# Minibinder variants against poly(3-hydroxyalkanoate) depolymerase

The target was poly(3-hydroxyalkanoate) depolymerase from Bacillales.

Target sequence: MNRQEITAVIIKNLYEIVPELEGRELRPEDRLSDLGLNSIDRADLISMVMEDLSLLQNQRSQFVGMSSIGELADGFLGKL

Starting binder: SERRREEREAQYREDARRLLALMEKIDARGTEEAARSIVEFMTATIETADDPTAKRFAEEALQEYKERRAARQ

Folding the sequences together gives this model.
């Protein structure tokens, strides 16, 4: 998978966690906190995306410090 | 007011319940390795919270997870 495909998976899961974002174009530079995610939402997002990408052999904690869609995508890309 | 404080605390309690549910989902097998991984993940997640009260509720959820896991054997 490439960065664009991973970003699409992140965005899909963001819409599931924060349905109010539908209709808004989400971009890699968008920060998760600015999109309305609290710490629990971020944990849900990380876990859901790792499941979709088949990355659950990796420690989820690695991704907690990543604050934007693009940072998260780059982090996941580095583990593929 | 007291109403606004109560609303914030209710939200923090709901968030803590969601966190506990997430930990239980991740630890379906209940292994020591999964438990260590969950503790690491939750510790990192808690550190991202800005509000000390929110952190306290999240820490209580983590402790509740540990107690439930121990009670399962």
């Amino acid at each position: 998978m490439n960065r664009q495909e991973i970003t699409a998976v992140i965005i899909k899961n963001l819409y599931e966690i924060v349905p109010e974002l539908e209709g808004r174009e989400l971009r890699p530079e968008d920060r998760l906190s600015d999109l309305g995610l609290n710490s629990i939402d971020r944990a849900d997002l990380i876990s859901m995306v790792m499941e979709d990408l088949s990355l659950l052999q990796n420690q989820r904690s690695q991704f907690v410090g990543m604050s934007s869609i693009g940072e998260l995508a780059d982090g996941f890309l580095g583990k593929l | 007011s007291e109403r606004r404080r109560e609303e914030r605390e209710a939200q923090y309690r709901e968030d803590a319940r969601r966190l506990l549910a997430l930990m239980e989902k991740i630890d379906a097998r209940g292994t020591e390795e999964a438990a260590r991984s969950i503790v690491e993940f939750m510790t990192a997640t808690i550190e991202t919270a800005d509000d000390p009260t929110a952190k306290r509720f999240a820490e209580e959820a983590l402790q509740e997870y540990k107690e439930r896991r121990a009670a399962r054997q």

Every structure and every shift in binding described here was computed rather than measured.

## Ile26 to Leu and Thr48 to Leu

With Ile26 to Leu and Thr48 to Leu, the binder's estimated affinity rose above that of the start. Position 26, on helix 1, lay against the target's Arg60 either way. On helix 2, position 48 traded a hydrogen bond to target Ser39 for nonpolar contact with target Val64, a plausible but untested source of the gain. This mutant became the template, the best design so far and the basis for further changes.

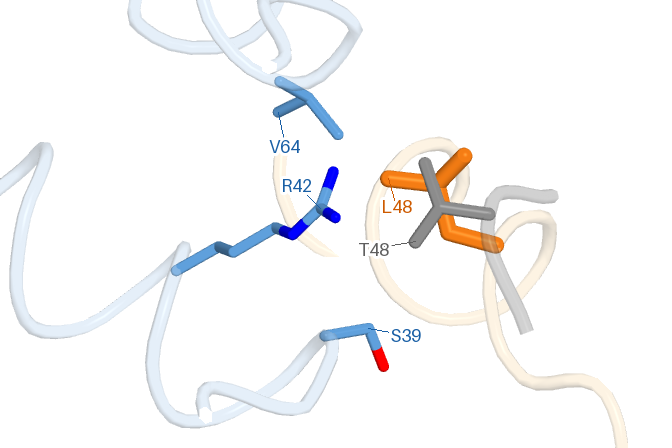
Thr48 to Leu, with the old side chain gray, the new one orange, and target Ser39, Arg42 and Val64 blue. These views use one predicted model apiece and draw its polar contacts as dashes; the discussion ignores those that don't recur across predictions.

## Ala44 to Val

For Ala44 to Val, the predicted outcome against the template was a loss. Both side chains met target Val64 from helix 2, so the added bulk found no new partner. Valine's β-branch may have crowded the site or suited the helix less well.

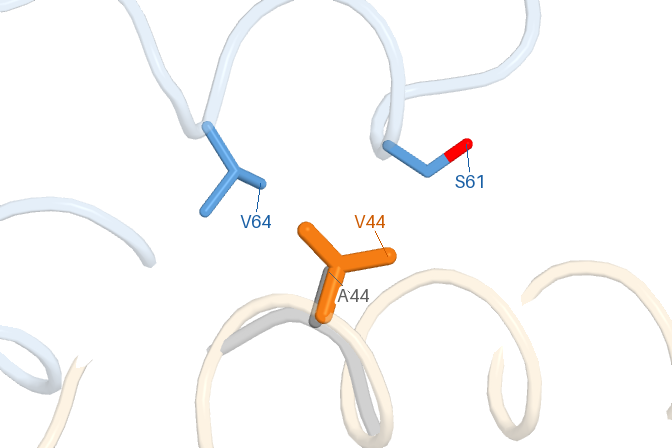
Ala44 to Val beside target Ser61 and Val64.

## Arg29 to Pro and Ala49 to Ile

Relative to the template, Arg29 to Pro with Ala49 to Ile was predicted to bind better, and both loop changes were kept. The contacts offered little explanation: position 29 had no lasting partner, and Ile49 only grazed target Ser39 and Ile40, where alanine had grazed Ser39.

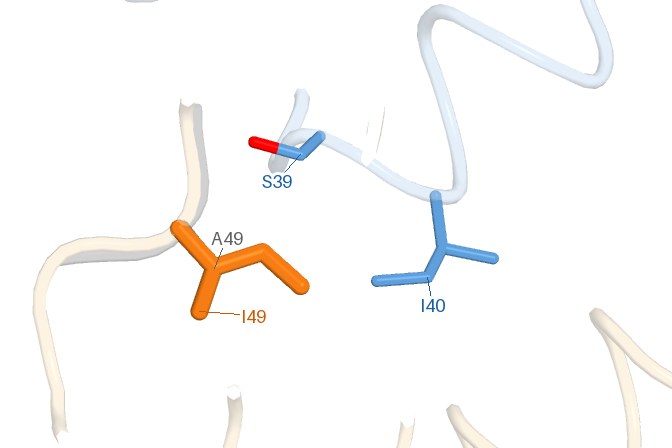
Ala49 to Ile near target Ser39 and Ile40.

## Asp15 to Thr and Lys25 to Gly

The affinity estimated for Asp15 to Thr with Lys25 to Gly fell far below the template's. Thr15 still touched target Ile40 but lost the hydrogen bond to Asn38, and glycine removed the salt bridge to target Glu51. Also on helix 1, the binder's Arg18 lost its salt bridges to target Asp41 and Asp44. New packing by binder Tyr12 and Leu19 apparently could not replace these polar links.

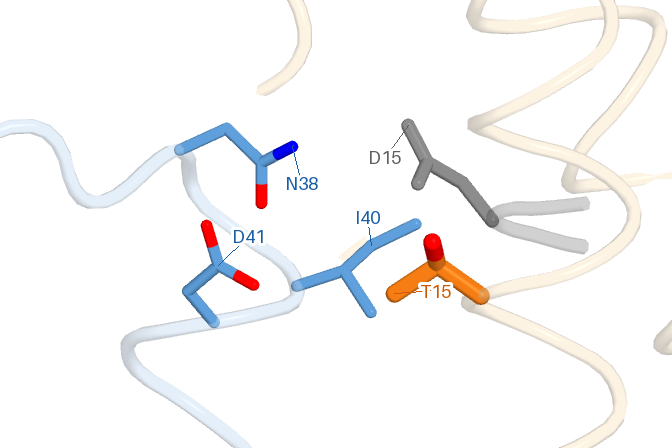
Asp15 to Thr with target Asn38, Ile40 and Asp41.

## Leu26 to Gln and Thr45 to Lys

Leu26 to Gln with Thr45 to Lys gave a large computed loss. The binder sat differently, and Gln26 no longer reached target Arg60. Lys45, on helix 2, left target Ser39 for Ala43 and Asp44. It formed a salt bridge with the latter, but its length may have been hard to fit into the original arrangement.

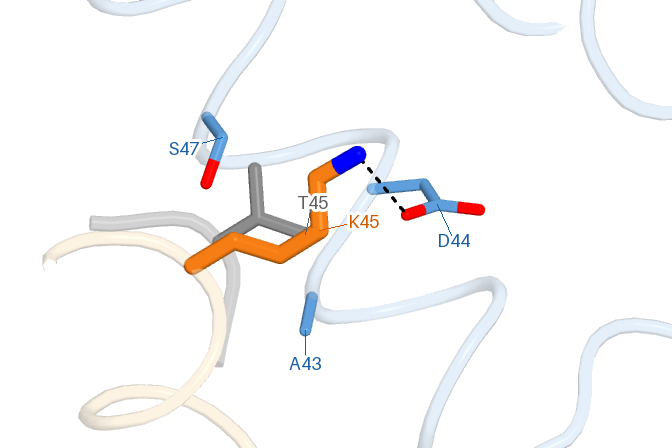
Thr45 to Lys near target Ala43, Asp44 and Ser47, with the old binder laid onto the new pose.

## Leu26 to Gln and Ala44 to Trp

Pairing Leu26 to Gln with Ala44 to Trp was expected to make binding far worse. This time Gln26 stayed against target Arg60, hydrogen-bonding to it and to Ser47. Trp44 still met target Val64, while the hydrogen bond to target Ser61 passed from binder Glu40 to Phe41. The indole may have been too large, although the glutamine could share the blame.

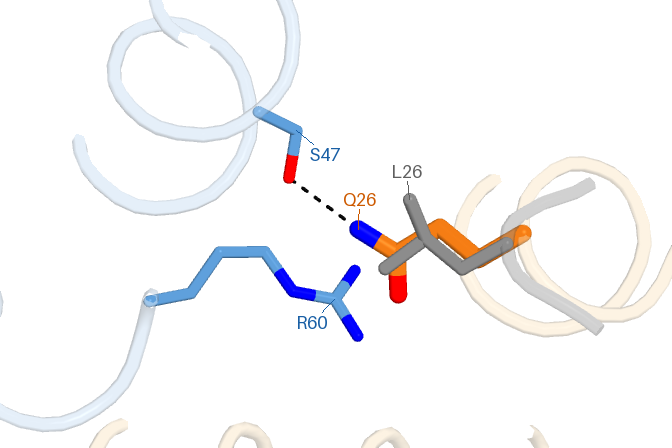
Leu26 to Gln beside target Ser47 and Arg60.

## Asp15 to Glu and Phe41 to Met

With Asp15 to Glu and Phe41 to Met, estimated affinity was much lower than the template's. Glu15 kept the hydrogen bond to target Asn38 but left Ile40, and binder Glu40 lost its hold on target Ser61. Met41, on helix 2, reached the same target residues as phenylalanine (Ala43, Ile46, Arg60 and Val64), though a flexible chain may have filled that patch less well than a ring.

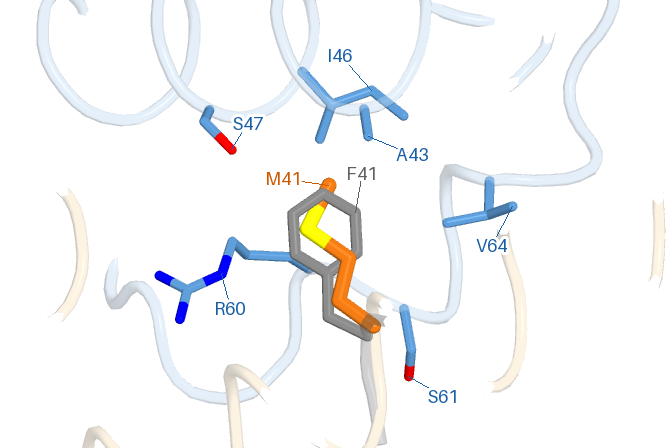
Phe41 to Met among target Ala43, Ile46, Ser47, Arg60, Ser61 and Val64.

## Asp15 to His and Ala44 to Ile

The modelled result of Asp15 to His with Ala44 to Ile was a heavy loss. His15 rested on target Ile40 without bonding to Asn38, and Ile44 touched target Ser61 as well as Val64. The missing hydrogen bond and the extra bulk could each have contributed.

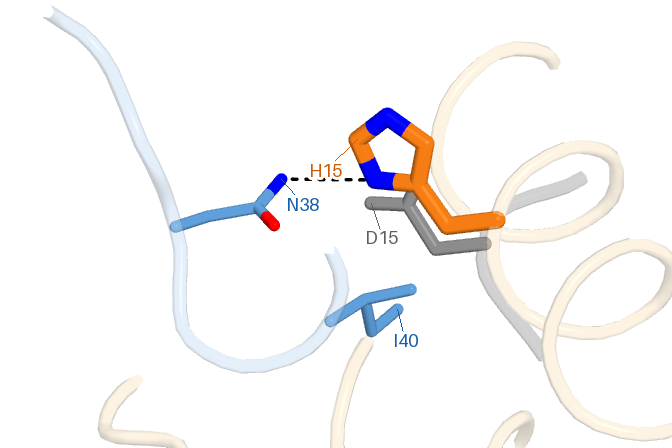
Asp15 to His beside target Asn38 and Ile40.

## Leu48 to Val

Compared with the template, Leu48 to Val was predicted to bind far worse. Valine still reached target Val64, but helix 1 changed partners: binder Leu19 and Met23 gained packing, while binder Arg18 let go of target Ile40, Asp41 and Asp44. The shorter, β-branched side chain may have shifted the binder enough to break those salt bridges.

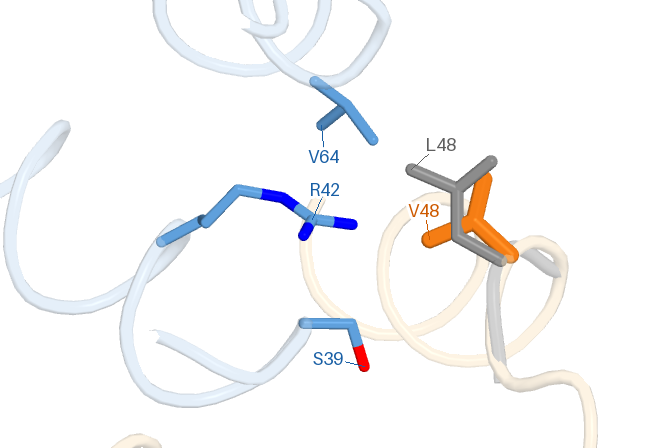
Leu48 to Val with target Ser39, Arg42 and Val64.

## Met42 to Ala

Met42 to Ala had a higher estimated affinity than the template and replaced it. Methionine, on helix 2, had only brushed target Ala43, and alanine made no lasting contact. The binder's Thr45, however, gained a backbone hydrogen bond with target Ser39 and packing against Ile40 and Ala43. Removing bulk probably let the helix settle more snugly.

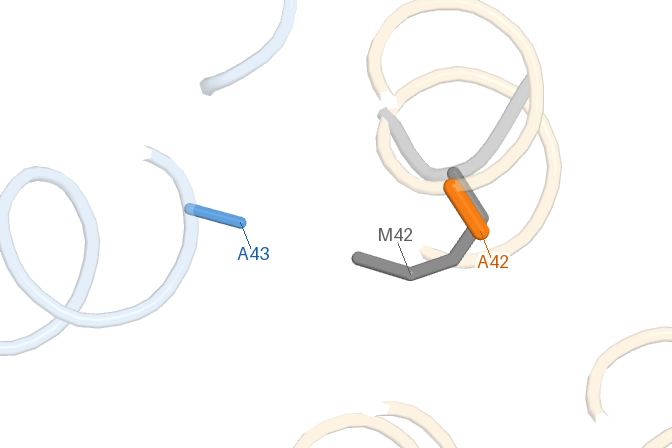
Met42 to Ala near target Ala43.

## Arg18 to Phe and Ile49 to Tyr

Against the new template, Arg18 to Phe with Ile49 to Tyr was a large predicted loss. Tyr49 leaned more fully on target Ser39 and Ile40. Phe18 lay against target Ile40 and Asp44 but could not replace arginine's salt bridges to Asp41 and Asp44. An uncharged ring facing these carboxylates seemed the likelier cause.

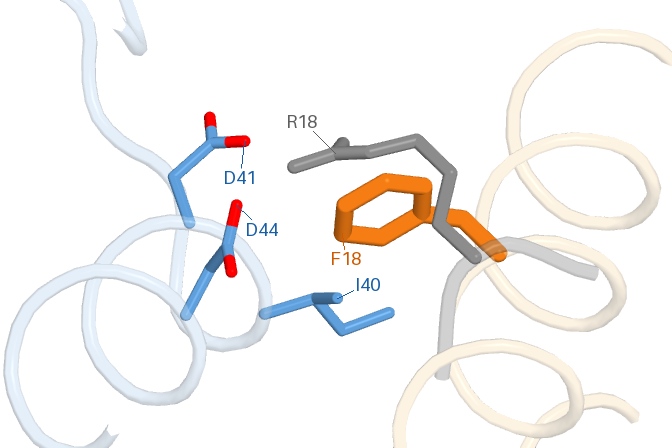
Arg18 to Phe with target Ile40, Asp41 and Asp44.

## Asp15 to Val and Thr45 to His

The mutant carrying Asp15 to Val and Thr45 to His was expected to bind far worse. It could not be placed reliably on the target, so its contacts were unknown. In the template, Asp15 had bonded to target Asn38, and Thr45 had fitted against target Ser39, Ile40 and Ala43, perhaps with little room for a ring.

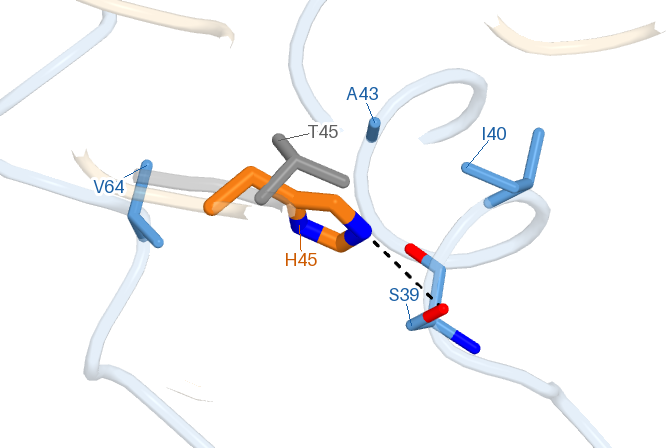
Thr45 to His with target Ser39, Ile40, Ala43 and Val64.

## Arg4 to Glu and Lys66 to Arg

Estimated affinity after Arg4 to Glu and Lys66 to Arg was close to the template's, and neither change was kept. These positions, on helices 1 and 3, had no stable target partner before or after. A hydrogen bond appeared between binder Ser37 and target Gln59, without evident benefit.

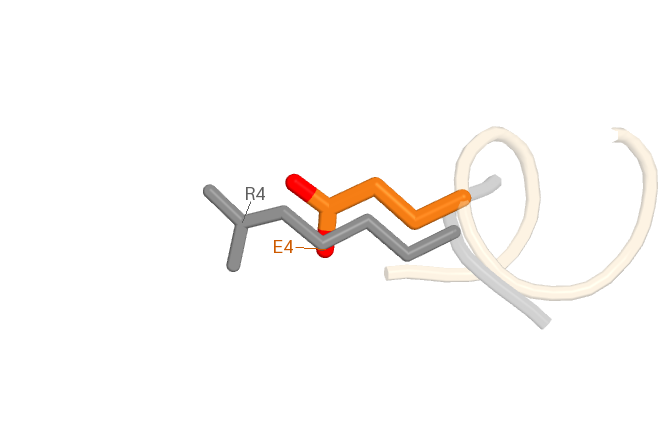
Arg4 to Glu, with no target residue close enough to draw.

## Asp15 to Phe

Asp15 to Phe alone produced a large computed loss. No trustworthy placement emerged, so the new contacts could not be read. Phenylalanine's side chain cannot accept the hydrogen bond from target Asn38, which suggested that the site needed a small polar group.

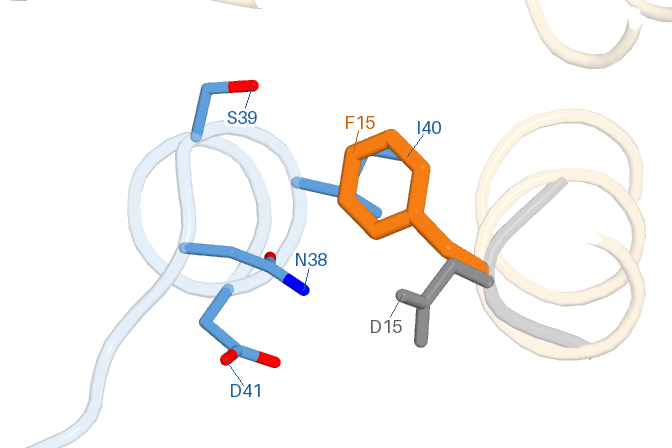
Asp15 to Phe laid onto the earlier design's pose, with target Asn38, Ser39, Ile40 and Asp41.

## Thr31 to Ser and Leu48 to Ser

Thr31 to Ser with Leu48 to Ser was predicted to bind about as well as the template, which was retained. Loop position 31 had no steady partner either way. Ser48 gave up target Val64 but hydrogen-bonded to target Ser39 and Arg42, while binder Thr45 lost its backbone bond with Ser39. The new polar contacts may have offset the lost packing.

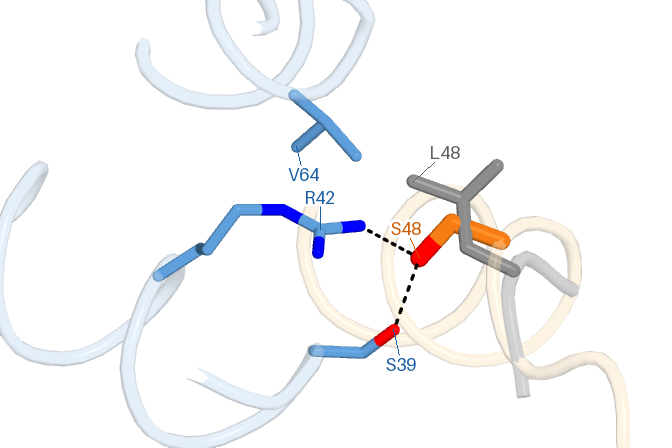
Leu48 to Ser with target Ser39, Arg42 and Val64.

## Thr45 to Val

Thr45 to Val left estimated affinity near the template's and was not carried forward. Valine kept the backbone hydrogen bond with target Ser39 and the packing against Ser39 and Ala43, exchanging target Ile40 for Val64. A compact shape seemed to matter more here than threonine's hydroxyl.

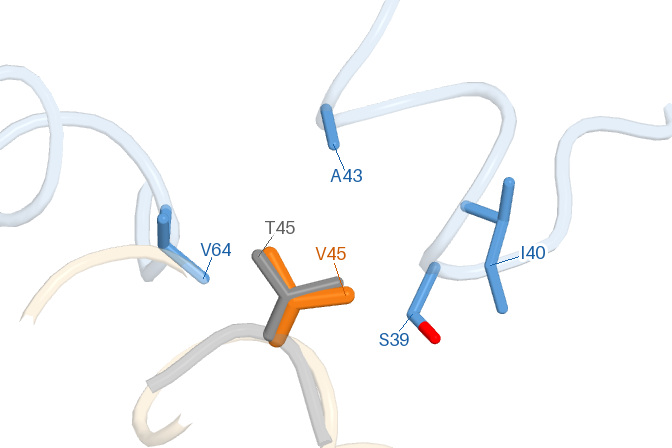
Thr45 to Val among target Ser39, Ile40, Ala43 and Val64.

## Asp15 to Glu and Ile49 to Gln

For Asp15 to Glu with Ile49 to Gln, the modelled outcome was a loss. The contacts did not explain it: Glu15 still bonded to target Asn38, and Gln49 skimmed target Ser39 and Ile40 as isoleucine had.

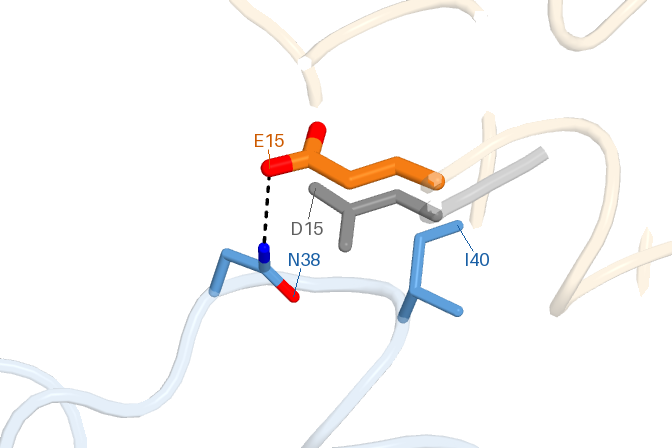
Asp15 to Glu beside target Asn38 and Ile40.

## The best design and what the target favored

The best design combined Ile26 to Leu, Arg29 to Pro, Met42 to Ala, Thr48 to Leu and Ala49 to Ile. It was predicted to bind far better than the start, with a confidently modelled interface.

Final binder: SERRREEREAQYREDARRLLALMEKLDAPGTEEAARSIVEFATATIELIDDPTAKRFAEEALQEYKERRAARQ

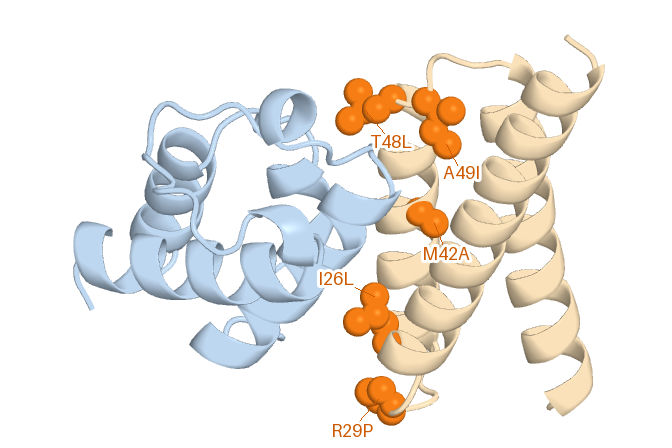
The final complex, with the target pale blue, the binder pale orange and the side chains that differ from the start as orange spheres.

On helix 1, the predictions favored polar anchors around a nonpolar strip. Binder Asp15 bonded to target Asn38, Arg18 paired with target Asp41 and Asp44, and Lys25 paired with target Glu51. Leucines 19, 22 and 26 covered target Ile40, Ala43 and Arg60, respectively. Every mutant that replaced Asp15 fared worse, even with glutamate, although only phenylalanine was tested alone.

On helix 2, they favored Phe41 against target Ala43, Ile46, Arg60 and Val64, with Glu40 bonded to target Ser61. The neighboring binder residues did best when small: alanine at 42 and 44, and threonine or valine at 45. Position 48 suited leucine against target Val64, or apparently serine bonded to target Ser39 and Arg42, but not valine.

The predictions argued against added bulk at 44, long or ring-shaped side chains at 45, glutamine at 26, and changes that cost Arg18 its salt bridges, though much of this evidence came from paired changes.